The target was a response regulatory domain-containing protein from unclassified candidate division Zixibacteria.

Target sequence: MDSILIVDDEEYILELYQKELRDEGYEVKLARNNAEALKMAEKENINLVVLDIKLSGEEDGLQTLTELKKQNKDLPVILNSGYSTYKNNFQTWLADAYLVKSSNLSELKNKIHSLLSR

Starting minibinder sequence: QSERERAYERLRFLRRRANYIFDYVADFIERRDNDDDDDDDDEIEREARLLIDVLEIFREMFRDFERRYADLGVNLDYYFDRFDRFIDILQ

Predicted complex (target, then binder):
Amino acid sequence: MDSILIVDDEEYILELYQKELRDEGYEVKLARNNAEALKMAEKENINLVVLDIKLSGEEDGLQTLTELKKQNKDLPVILNSGYSTYKNNFQTWLADAYLVKSSNLSELKNKIHSLLSR
Amino acid sequence: QSERERAYERLRFLRRRANYIFDYVADFIERRDNDDDDDDDDEIEREARLLIDVLEIFREMFRDFERRYADLGVNLDYYFDRFDRFIDILQ
């Protein structure tokens, strides 16, 4: 029923998250860059986005966050980072949650459930 | 959780994030006005545009809150005035 978009350029992250979130009963869509993410969020019924801060190339996940919120300010976005320390970047304050990447997805699953239950 | 409880939870979230961005923008304006090295005017301009985007998104979130929860009677004029003022200064 609920559809989650995972945005990350690392294939193993996409594969792991897709499996784990499908097992929770979500529909899962995948994007590997900013342009894919924005197109899918605009054209498809996406209920929540999990977005990597560091995307490959010159694109920045924080710019993607800003553009997603310009398209739909009510779309929940969870930032998913390899690092814990982007607190002073003002763009992060647009996100609904900030999580550190982990092989244990319990915190991510809990946050997705919480944000979608609003 | 009651509708009123959800509304106040949302308001706390919005107020906290708005106050963070207001403090950041005030500091940015002071740094820009007092910086005697103007070699990176393009980066300053780019950051100003990004800040305007963020301020406009928050302002819309506050407008939506006001419309949805009008019966609570919360006065949000302080926030709307600061959003408008900062956006004007940054343009």

All structures and binding outcomes were computed predictions, and none was measured.

The first variant, Y20D+L51W, replaced binder Tyr20, which lay against target Trp93, and binder Leu51, which touched target Phe90. Introducing the pair brought a large decline in predicted binding. No reliable bound arrangement emerged. A carboxylate beside Trp93 or crowding at Phe90 could have been responsible.

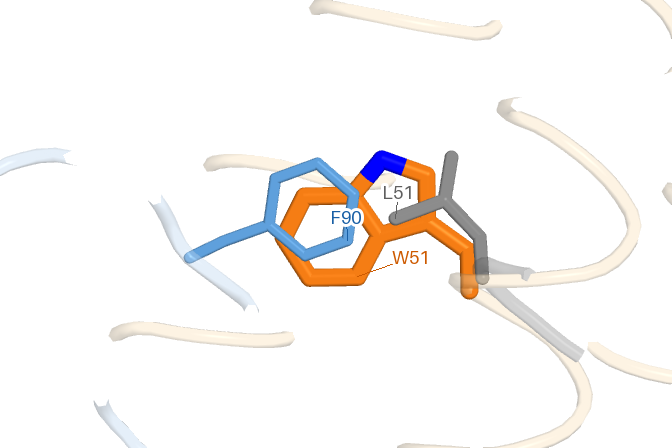
L51W beside target Phe90, with the old side chain gray, the new one orange and target residues blue. These views use one predicted model apiece and draw its polar contacts as dashes; the discussion ignores those that don't recur across predictions.

R17H replaced an arginine in the binder's first helix that rested on target Trp93 and hydrogen-bonded to the backbones of Trp93 and Ala95. With it installed, the design was predicted to be an inferior binder. Histidine kept both Trp93 interactions but lost the bond to Ala95, probably because it lacked arginine's reach.

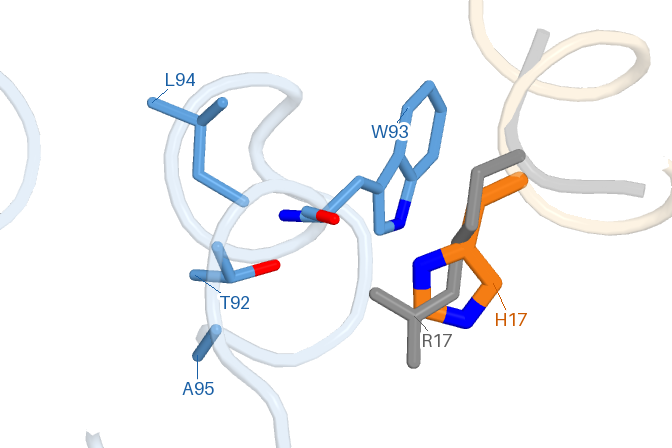
R17H with target Thr92, Trp93, Leu94 and Ala95.

Y24I removed a binder ring that touched both Phe90 and Trp93 of the target. When it was applied, modelled binding weakened sharply. Ile24 reached only Phe90, and binder Arg17, Ile21 and Glu47 lost contact with target Ala95, Trp93 and Phe90, respectively. The tyrosine therefore seemed to help seat its neighbors.

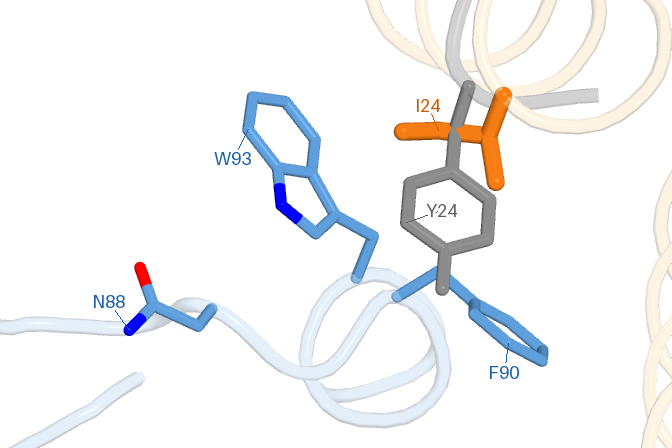
Y24I with target Asn88, Phe90 and Trp93.

I21V+L51I altered binder Ile21, which contacted target Phe90 and Trp93, and binder Leu51, which met Phe90 from the second helix. This variant was expected to bind better and became the running best. Val21 touched only Trp93, while Ile51 stayed on Phe90. The pair may have accommodated that ring more comfortably, although neither edit was tested alone.

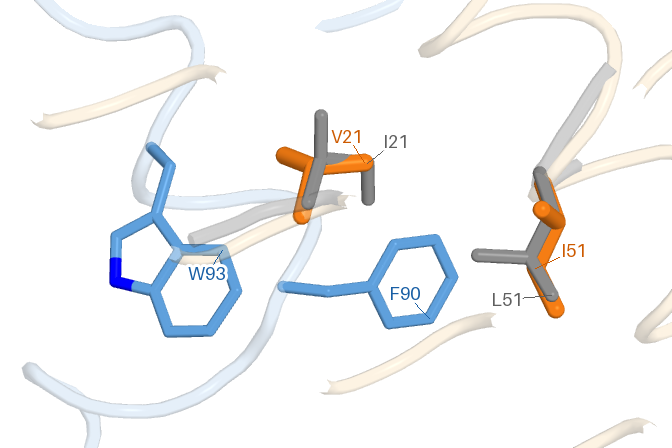
I21V+L51I with target Phe90 and Trp93.

On that background, F58M replaced a binder ring lying against target Trp93 and Leu94. The edit rendered the binder less potent in the prediction. Methionine retained both partners, so the contacts did not explain the decline; a flexible chain may have filled the space less well.

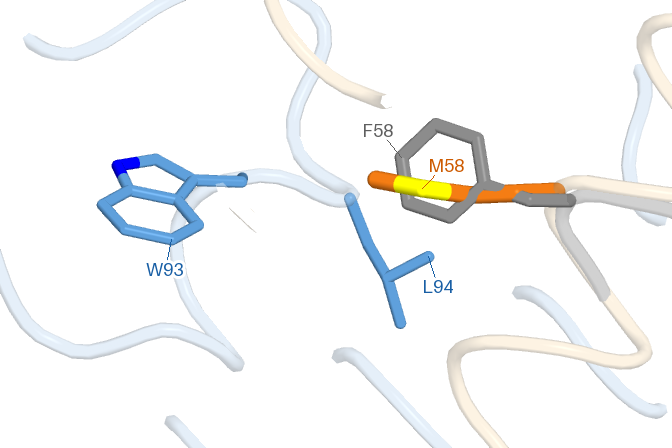
F58M with target Trp93 and Leu94.

I51F enlarged binder Ile51, a neighbor of target Phe90. Computed target engagement fell relative to the running best. Phe51 still touched Phe90, suggesting that an aromatic ring fitted this space less well than a compact aliphatic group.

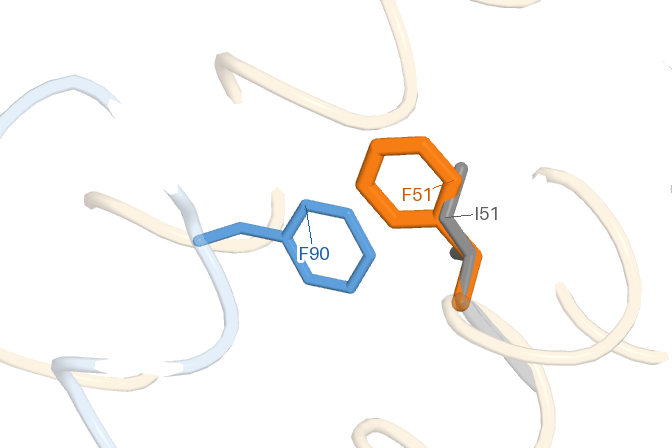
I51F beside target Phe90.

I57L+F58V changed binder Ile57, which touched target Lys69, Lys70 and Leu94, and binder Phe58, which touched target Trp93 and Leu94. Introducing both produced a steep drop in predicted binding. The binder could not be placed with confidence. Valine may have left a cavity, though the reshaping of position 57 could also have contributed.

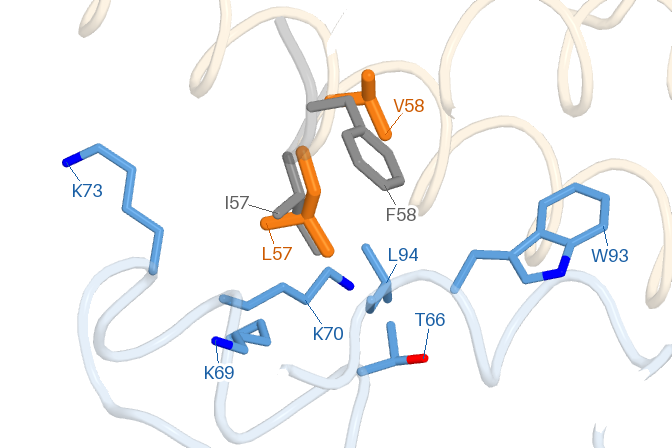
I57L+F58V with target residues including Lys69, Lys70, Trp93 and Leu94.

Y24K+D53E replaced the binder tyrosine spanning target Phe90 and Trp93 and lengthened the aspartate salt-bridged to target Lys70. With both installed, the design was modelled as a far inferior binder. Lys24 touched only Phe90. Glu53 kept the bridge and reached target Thr66 but approached the like charge of target Glu67, while binder Arg17, Leu50 and Ile57 lost interactions. Ring loss and repulsion were both plausible causes.

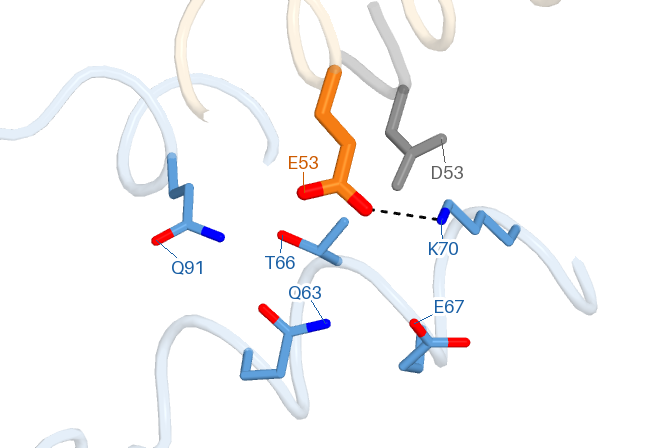
D53E with target residues including Thr66, Glu67 and Lys70.

Y20K exchanged binder Tyr20, against target Trp93, for lysine. When it was applied, predicted binding strengthened, and the edit joined I21V+L51I in the running best. Lys20 remained on Trp93, although binder Arg67 now sat near the like-charged target Lys73. Lysine can lay its methylenes and charge over an indole ring, which may explain the gain.

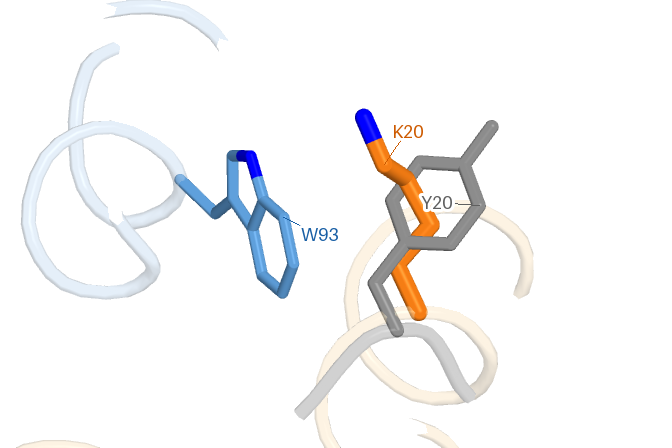
Y20K beside target Trp93.

K20Y+E47L restored tyrosine in place of the binder lysine on target Trp93 and replaced binder Glu47, which had touched target Phe90 in the starting design. The variant was expected to be less able to bind. Tyr20 met Trp93 and Arg67 moved away from target Lys73, but Leu47 found no consistent partner. Undoing Y20K could have sufficed to cause the decline.

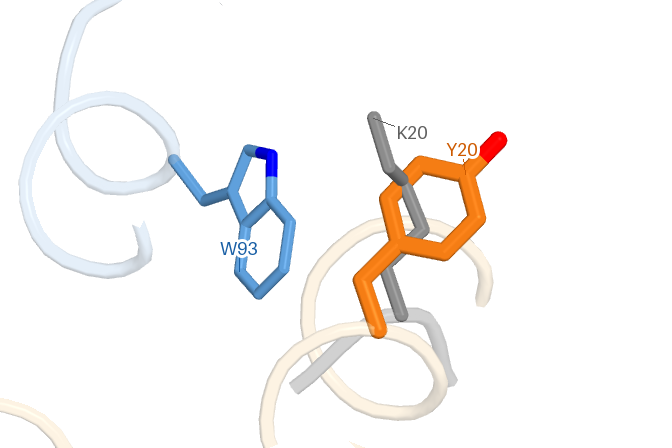
K20Y beside target Trp93.

V21L lengthened binder Val21, which touched target Trp93. It left the binder neither more nor less potent in the prediction and was not kept. Leu21 reached target Phe90 as well, so an added contact did not guarantee a gain.

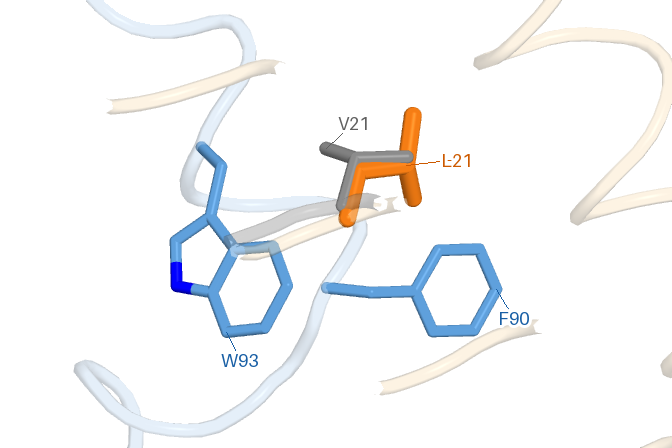
V21L with target Phe90 and Trp93.

K20V+V54Y altered binder Lys20, on target Trp93, and binder Val54, which sat against target Phe90 and Leu94. Modelled engagement was greatly reduced relative to the running best. No dependable complex was obtained. Tyrosine was plausibly too large for the space at position 54, but losing Lys20 may also have mattered.

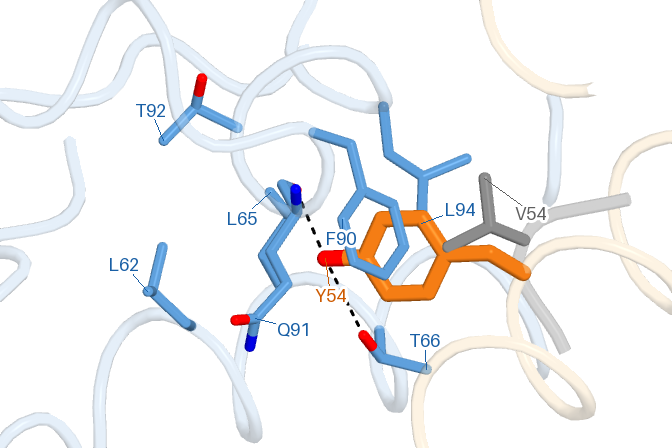
V54Y with target residues including Thr66, Phe90, Gln91 and Leu94.

Y24F+F58L removed the hydroxyl of binder Tyr24, on target Phe90 and Trp93, and the ring of binder Phe58, on target Trp93 and Leu94. Introducing them led to a decline in predicted binding. Phe24 kept both partners, whereas Leu58 lost Trp93. This pointed toward position 58, without excluding a role for the hydroxyl.

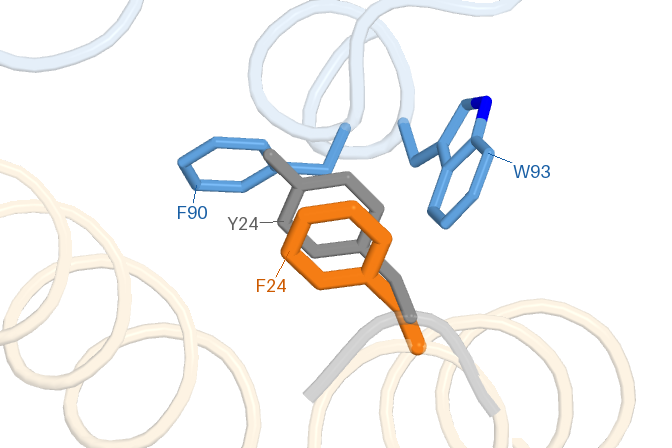
Y24F with target Phe90 and Trp93.

K20Y+L50K replaced binder Lys20, on target Trp93, and binder Leu50, on target Phe90. With both installed, the design was predicted to be an equivalent binder, and the running best stood. Each new residue kept its predecessor's partner. Because tyrosine alone had been less favorable at position 20, Lys50 may have compensated, perhaps by lying along the Phe90 ring.

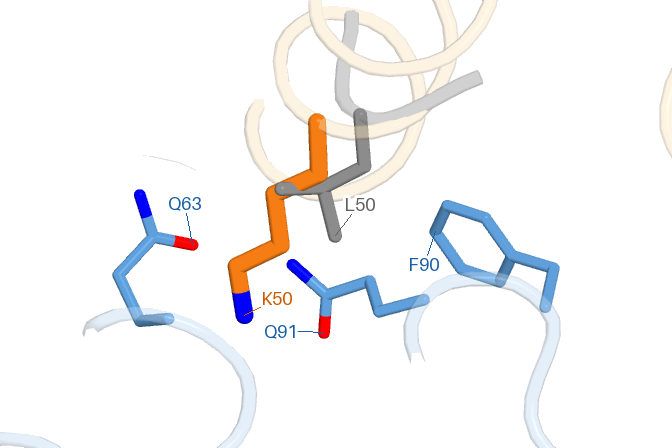
L50K with target Gln63, Phe90 and Gln91.

E60A+D64S removed two acids that touched target Lys73 from the binder's second helix. Asp64 had formed a salt bridge with that lysine but also lay near target Asp74. When the edits were applied, computed binding strengthened, and both were carried forward. Ala60 and Ser64 still touched Lys73, and Ser64 hydrogen-bonded to Asp74. Binder Arg10 gained a salt bridge to target Asp96, and binder Arg67 left the vicinity of Lys73. Relief of repulsion and the new polar contacts probably outweighed the lost bridge, though the edits were not separated.

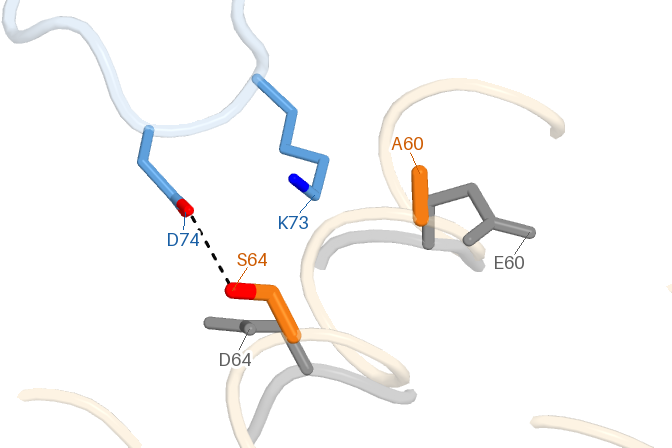
E60A+D64S with target Lys73 and Asp74.

V21L was then made in the new running best, again replacing the binder valine on target Trp93. The variant was expected to bind about as well and was not retained. Leu21 touched only Trp93 this time, and binder Arg67 again approached target Lys73. The position appeared to tolerate either aliphatic residue.

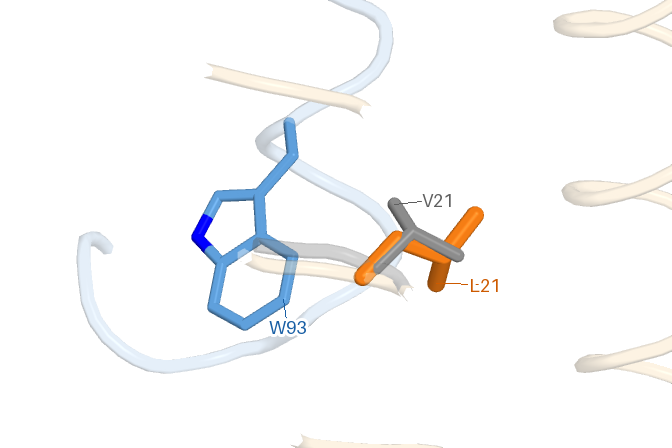
V21L beside target Trp93.

V21L+D27E combined the same edit beside target Trp93 with a change to binder Asp27, which had no persistent target contact. The pair left predicted potency essentially unchanged and was not adopted. Leu21 touched target Phe90 and Trp93, and binder Arg67 lay near target Lys73. Glu27 remained unengaged, consistent with a conservative change outside the interface.

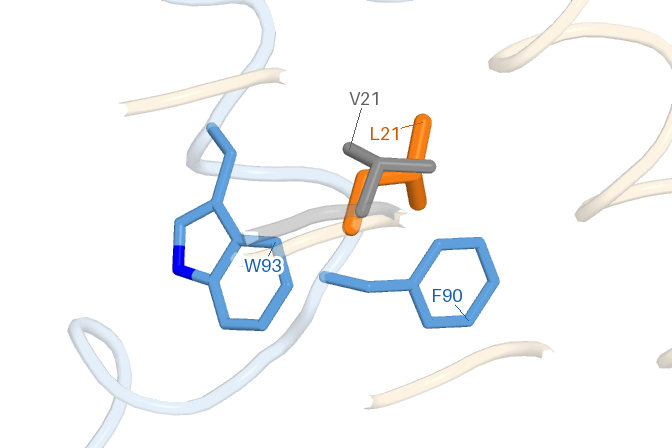
V21L with target Phe90 and Trp93.

The overall best design carried Y20K+I21V+L51I+E60A+D64S. Its interface was modelled with confidence, and it was predicted to bind far better than the starting design.

Final sequence: QSERERAYERLRFLRRRANKVFDYVADFIERRDNDDDDDDDDEIEREARLIIDVLEIFRAMFRSFERRYADLGVNLDYYFDRFDRFIDILQ

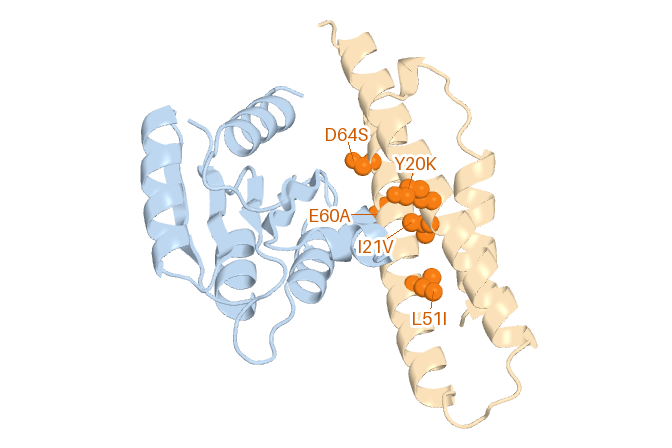
The whole final complex, with the target pale blue, the binder pale orange and side chains that differ from the start as orange spheres.

The predictions favored a binder that enclosed target Phe90, Trp93 and Leu94 between two helices. On the binder's first helix, they favored a long arginine at position 17 to reach the target backbone, lysine over tyrosine at 20, valine or leucine at 21, and an aromatic ring at 24 spanning Phe90 and Trp93. On the second, they favored phenylalanine at 58 and compact branched side chains at 51, 54 and 57, although the last two were changed only in paired edits. At the polar edge, the preferred design kept binder Asp53 opposite target Lys70 and placed small neutral residues at 60 and 64, near target Lys73 and Asp74. The predictions argued against removing the rings at 24 or 58, shortening the side chain at 17 or putting a bulky ring at 51, and, less certainly, against bulk at 54 and acids close to the target's own carboxylates.